Scientist: The target is the cobalamin biosynthesis protein CbiX from Betaproteobacteria.

Target sequence: MNVAQATPLKTQPAVTTGILLFAHGSRDPVWRTPFERVLVRVSQTHTGPVALGFLEHMQPDFKQVSADLIGQGATHIRVVPLFLAAGGHVRQCIPDLIGHARIAYPSVQFESTPPLGESERVIDVLTDIALGQHEPVT

Starting minibinder sequence: SIFTPQDEESLDELADPLKFLVHFYNEFKEDGYDEDAREYQKLINIVRELIRKIVEKHGVSLEDFLDYVFNN

Co-folded model of the target and the binder:
Amino acid sequence: MNVAQATPLKTQPAVTTGILLFAHGSRDPVWRTPFERVLVRVSQTHTGPVALGFLEHMQPDFKQVSADLIGQGATHIRVVPLFLAAGGHVRQCIPDLIGHARIAYPSVQFESTPPLGESERVIDVLTDIALGQHEPVT
Amino acid sequence: SIFTPQDEESLDELADPLKFLVHFYNEFKEDGYDEDAREYQKLINIVRELIRKIVEKHGVSLEDFLDYVFNN
Repeated sequence: MNVAQATPLKTQPAVTTGILLFAHGSRDPVWRTPFERVLVRVSQTHTGPVALGFLEHMQPDFKQVSADLIGQGATHIRVVPLFLAAGGHVRQCIPDLIGHARIAYPSVQFESTPPLGESERVIDVLTDIALGQHEPVT
Repeated sequence: SIFTPQDEESLDELADPLKFLVHFYNEFKEDGYDEDAREYQKLINIVRELIRKIVEKHGVSLEDFLDYVFNN
């Protein structure tokens, strides 16, 4: 056996998932704070880069955050829309932004979760609060 | 307080989501994104009805309570 020429093991490319938290933004800067709290909590649990970007009115935007996550080594970007509701504008903007990012970074995998308001979980939480049955937050 | 301690806590915890929803409803309306604003209105209506069920048990109208929330 030639130890100096040992056949390399076949390896899967390392996967580093960046989480792109994506909010609408607001003309009123006070509304940045709730999303920054989400960023902090996700960062405490996720073992990869996490960043918060905005569609309008605030910085950084989607392009800037995508580049930041990729610069931190993300090979996969999970876009998490922090919209409690979504209609035509939001539903169109996210695929368009992802489409442009895929062209700019063809080796990076982009995926998106549904907007929060398309989930019954939001209704369930609101209902639990009204009934005094919400779970403690740690 | 007119409300029981549990109902007061529930109302306090529903007020912030309602303010959030109304704020973004108004911004989508201002930007001309009526379909998005309409989806926010659906959630606003749900939260309003949850609040109504609580406050009307105590003889408080929904609209009087909402005036307090949005003016304080």

Colleague: All structures and outcomes here are computed predictions, unverified by measurement.

Scientist: What's the verdict on E27Y+E35Q, in the binder's first and second helices?

Colleague: Unfavourable, with weaker predicted binding. Binder Glu27 originally hydrogen-bonds to target Ser26 and the Arg27 backbone, while binder Glu35 meets the target's Gly87–Gly88 loop. The mutant cannot be placed reliably, so its contacts offer no explanation. The starting design remains the incumbent, our best so far.

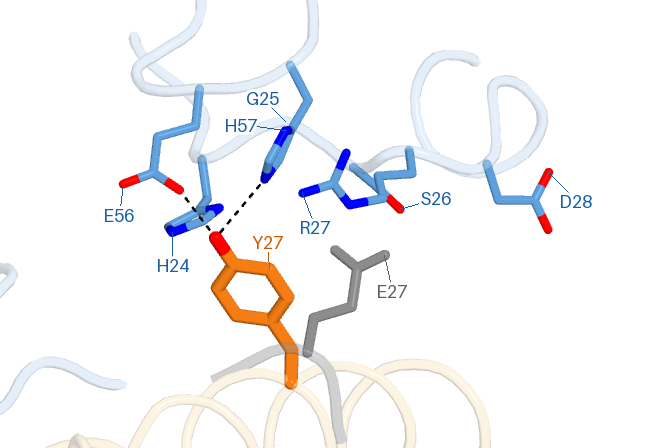
E27Y near target Ser26 and Arg27, with the old side chain gray, the new one orange and target residues blue. The close-ups each come from a single predicted structure, whose polar contacts are dashed; the text counts only contacts that most of the models share.

Scientist: What happens to binding with E27Q+D31S, both in the first helix?

Colleague: It is predicted to weaken. Binder Gln27 shifts its hydrogen bonds to target His24 and the Gly25 backbone, and replacing binder Asp31 removes a salt bridge to target Arg27. Losing two negative charges beside an arginine plausibly hurts, though neither substitution can be blamed separately.

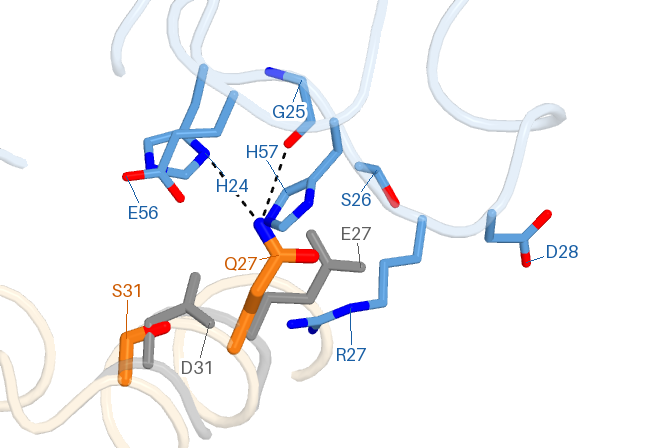
E27Q+D31S beside the target loop from His24 to Asp28.

Scientist: Would L50A, in the second helix, bind any differently from the incumbent?

Colleague: Yes, more weakly, by prediction. Binder Leu50 rests against target Leu126 and Ala130, whereas alanine reaches only Ala130. Binder Ser10, Pro17 and Ile54 also lose contacts with that target helix, suggesting that leucine's bulk supports a wider hydrophobic patch.

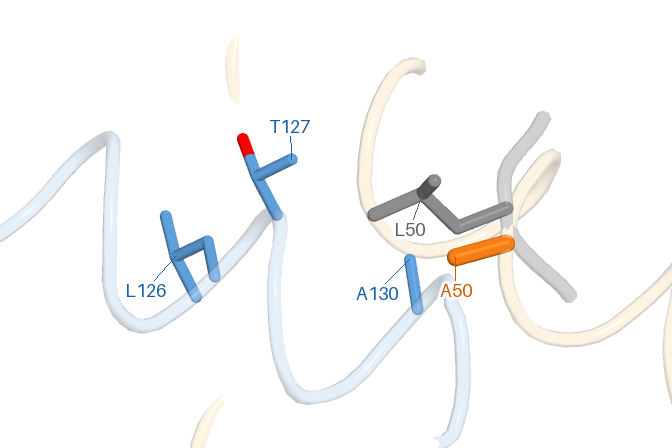
L50A with target Leu126, Thr127 and Ala130.

Scientist: Is the F20M mutant, changed in the first helix, going to bind worse?

Colleague: No, it is predicted to bind better. Binder Phe20 lies against target Trp31, Phe35 and Leu84. Methionine keeps Trp31 and Leu84 but trades Phe35 for Pro34, and binder Tyr40 gains contact with target Leu84. A flexible hydrophobic chain may fit this surface better than a rigid ring. This becomes the incumbent.

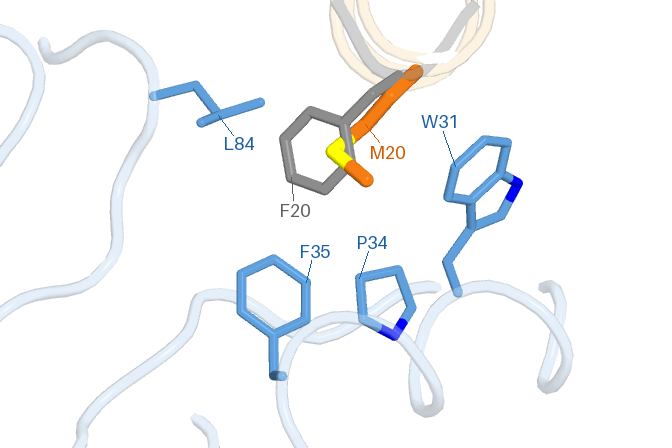
F20M among target Trp31, Pro34, Phe35 and Leu84.

Scientist: In short, what is the expected effect of Y33H+I54W?

Colleague: It is expected to diminish binding greatly. In the binder's loop, histidine keeps tyrosine's contact with target His89. In the second helix, tryptophan only grazes target Ala130, where isoleucine sat closely. Binder Gln6 and Ser10 lose hydrogen bonds to the target backbone, and gains around target Arg27 and His57 don't compensate. The large ring may disturb the fit near Ala130, but its effect isn't isolated. Both substitutions are dropped.

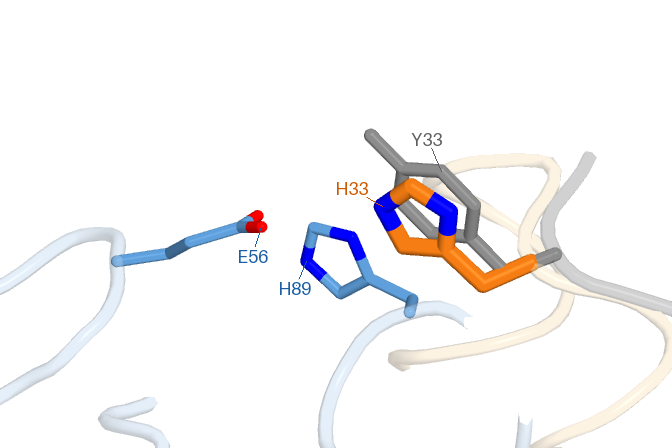
Y33H with target Glu56 and His89.

Scientist: What's the verdict on L14Y, in the first helix?

Colleague: Unfavourable: modelled binding weakens. Tyrosine keeps leucine's contacts with target Ile129 and Ala130, adds Leu126, and hydrogen-bonds to the Leu126 and Ala130 backbone. Nearby, binder Ser10 loses target Ala130 and binder Gln6 switches hydrogen-bond partners. These contacts don't clearly explain the decline, and leucine stays.

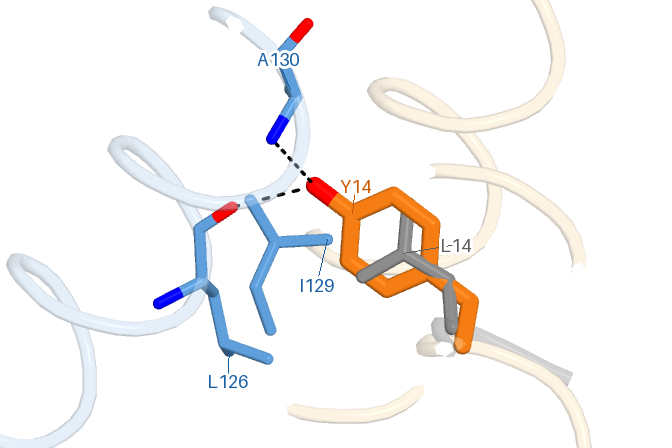
L14Y against target Leu126, Ile129 and Ala130.

Scientist: What happens if we go with E9R, early in the first helix?

Colleague: Predicted binding is roughly unchanged. Binder Glu9 merely brushes target His134, and arginine brushes target Val137 instead. With so little contact, the charge probably matters little. The incumbent stands.

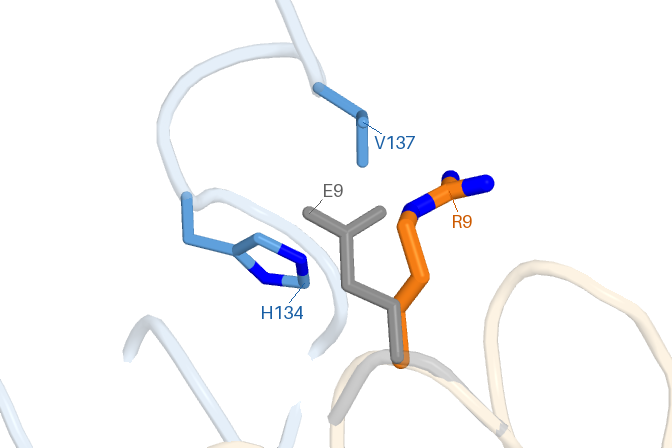
E9R near target His134 and Val137.

Scientist: Would F65Y bind any differently from the incumbent?

Colleague: No, essentially no differently in the prediction. Binder position 65 is in the third helix, and neither ring makes lasting contact with the target, so the added hydroxyl apparently has nothing there to engage. Phenylalanine stays.

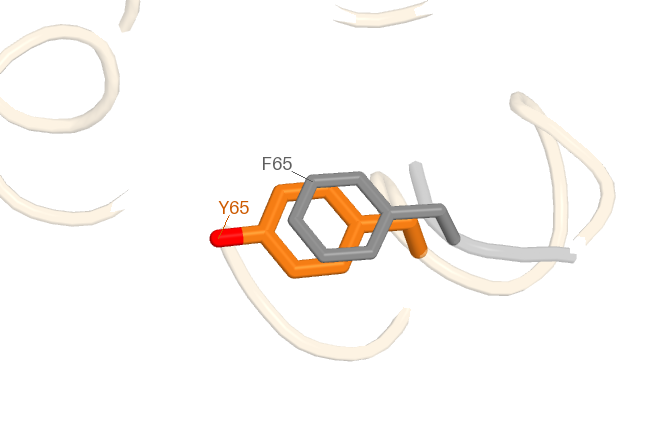
F65Y, with no target residue near enough to draw.

Scientist: Is Q6A, near the start of the first helix, going to bind worse?

Colleague: No, about equally, as computed. Binder Gln6 touches target Gly132 and hydrogen-bonds to the Leu131 backbone. Alanine gives up both, which suggests those contacts are dispensable, but it brings no gain and isn't kept.

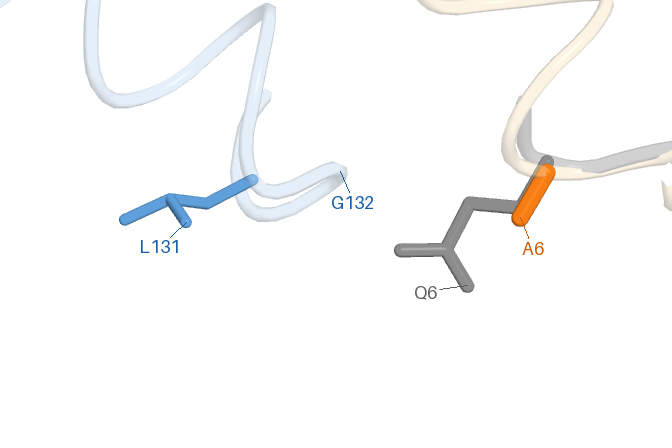
Q6A beside target Leu131 and Gly132.

Scientist: Briefly, what should we expect from P17Y+F28I, both in the first helix?

Colleague: The pair is expected to enhance binding. Binder Pro17 hardly reaches target Leu126, while tyrosine settles against it. Binder Ile28 retains phenylalanine's contact with target His24 but not Val90. Binder Ser10 and Glu13 gain contact with target Ile129, although Ser10 loses target Ala130 and binder Glu30 loses its salt bridge to target Arg27. Replacing proline may both fill space and steady the helix, but the credit belongs to the pair. Both join F20M in the incumbent.

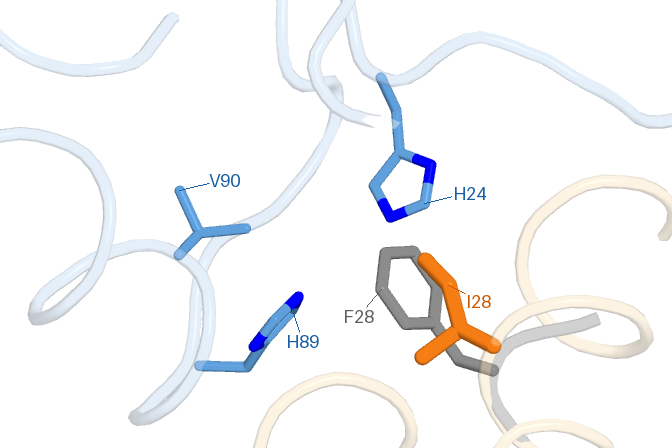
F28I with target His24, His89 and Val90.

Scientist: What's the verdict on L21A, in the same helix?

Colleague: Favourable: predicted binding improves. Binder Leu21 presses on target Leu84, which alanine only skims. Binder Tyr17 and Leu43 now reach Leu84, while binder Glu9 and Val47 lose target His134 and Leu126, respectively. The smaller side chain may let its neighbours close around Leu84, so the benefit could depend on having Tyr17. L21A is carried forward.

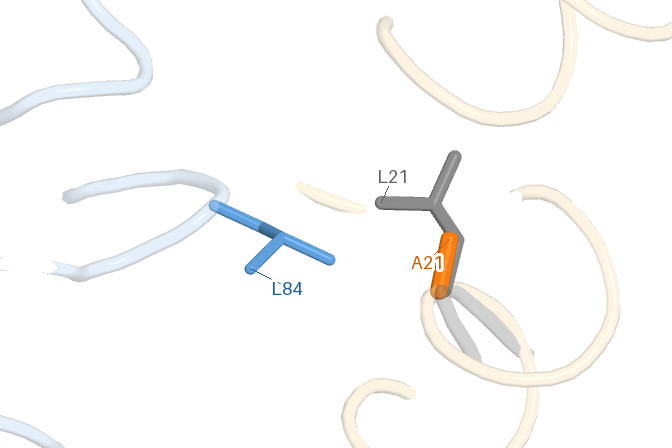
L21A beside target Leu84.

Scientist: What happens with E9R on this new incumbent?

Colleague: Nothing really; computed binding is about the same. Neither glutamate nor arginine holds a target contact here, which fits a position indifferent to charge reversal. Glutamate stays.

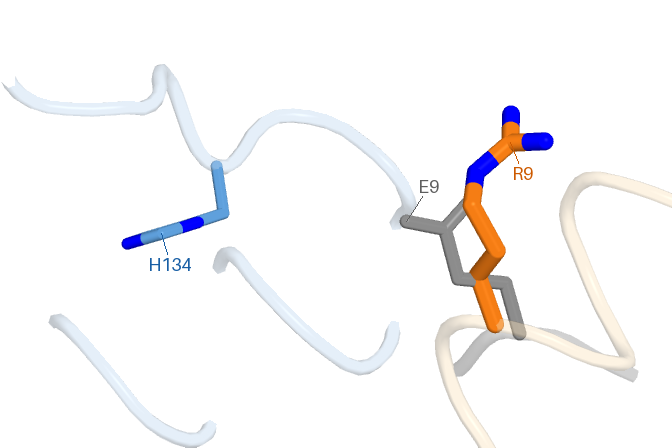
E9R with target His134.

Scientist: Would E35Q alone change how the binder binds?

Colleague: No, essentially no change is predicted, and it isn't kept. Glutamine, like glutamate, lies against target Gly87 and hydrogen-bonds to the Gly88 backbone, which needs no charge. That points to E27Y as the likelier problem in E27Y+E35Q, although the surrounding binder now differs.

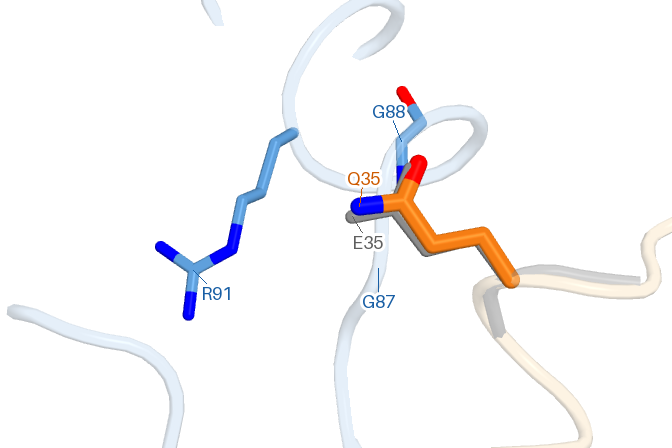
E35Q near target Gly87, Gly88 and Arg91.

Scientist: Is the loop mutant Y33F going to bind worse?

Colleague: No, about equally, by prediction. Phenylalanine leans on target His89 as tyrosine does, so the hydroxyl seems unnecessary. A close approach of like charges, binder Asp31 and target Glu56, also disappears without evident benefit. The incumbent stands.

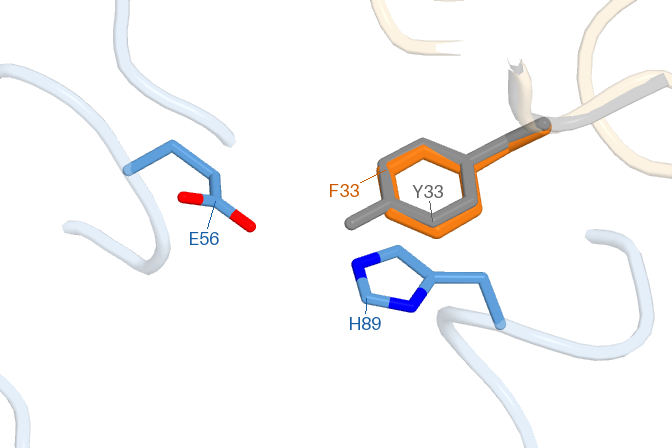
Y33F with target Glu56 and His89.

Scientist: What is the expected effect of Q6D?

Colleague: It is expected to have essentially none. Aspartate exchanges glutamine's contact with target Gly132 for a glancing one with target His134, which binder Glu9 now touches too. The position again looks tolerant, and glutamine stays.

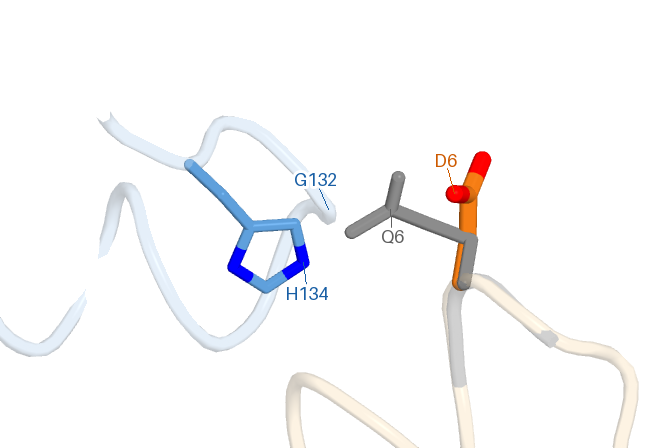
Q6D near target Gly132 and His134.

Scientist: What's the verdict on E27D?

Colleague: Unfavourable, with weaker modelled binding. Aspartate keeps the hydrogen bonds to target Ser26 and the Arg27 backbone, and even adds a salt bridge to Arg27, while binder Asp31 gains a hydrogen bond to target His57. However, glutamate's snug fit against Ser26 is lost. Its extra methylene may provide the reach this loop needs, so charge alone seems insufficient. Glutamate stays.

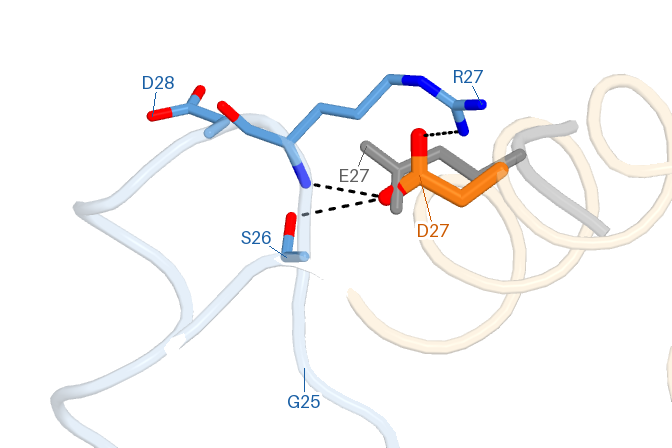
E27D beside target Gly25, Ser26, Arg27 and Asp28.

Scientist: What happens to binding with E9R+E35T?

Colleague: It is predicted to stay roughly level. Binder position 9 still has no stable target partner. Binder Thr35 loses glutamate's contact with target Gly87 but preserves the hydrogen bond to the Gly88 backbone, so a small polar side chain appears adequate. Neither substitution is kept.

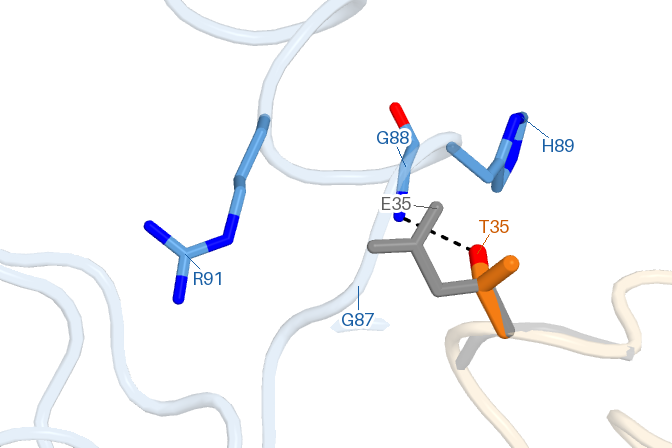
E35T with target Gly87, Gly88, His89 and Arg91.

Scientist: Which design comes out best overall?

Colleague: The one carrying P17Y+F20M+L21A+F28I. It is predicted to bind far better than the starting design, with a confidently modelled interface.

Final sequence: SIFTPQDEESLDELADYLKMAVHFYNEIKEDGYDEDAREYQKLINIVRELIRKIVEKHGVSLEDFLDYVFNN

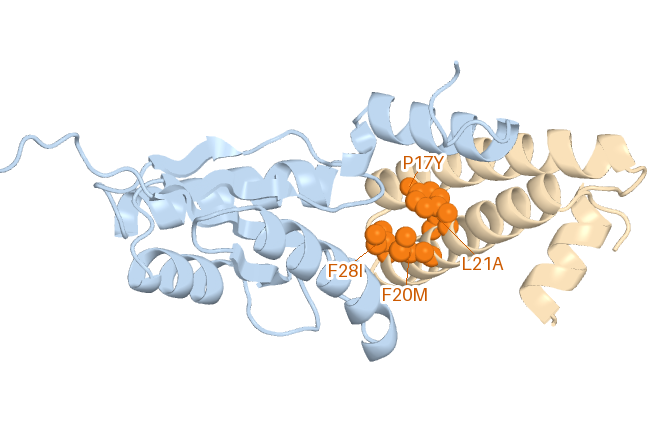
The final complex, with the target pale blue, the binder pale orange and the side chains of P17Y+F20M+L21A+F28I as orange spheres.

Scientist: So what does this target want from a binder?

Colleague: The predictions favour hydrophobic side chains sized to fit together. Around target Trp31, Pro34 and Leu84, that means a flexible Met20 on the binder, with a small Ala21 next to Tyr17, which is favoured jointly with Ile28. Along the target helix from Leu126 to Ala130, they favour the binder's aliphatic Leu14, Leu50 and Ile54.

The target's loops call for polar partners. Binder Glu27 and Asp31 engage the target's Ser26–Arg27 stretch. Binder Asp36 hydrogen-bonds to the target backbone from Gly87 to Val90, and binder Phe24 contacts target Trp31 and Phe35, though no substitution tests either. Binder position 33 accepts tyrosine or phenylalanine, position 35 accepts several hydrogen-bonding side chains, and positions 6, 9 and 65 tolerate the changes tried.

The predictions argue against shortening binder Glu27, removing its charge together with that of Asp31, trimming Leu50 to alanine and enlarging Leu14 to tyrosine. They also disfavour E27Y+E35Q and, most strongly, Y33H+I54W. Extra hydrogen bonds alone don't ensure better predicted binding here; how well each side chain fits among its neighbours appears to matter more.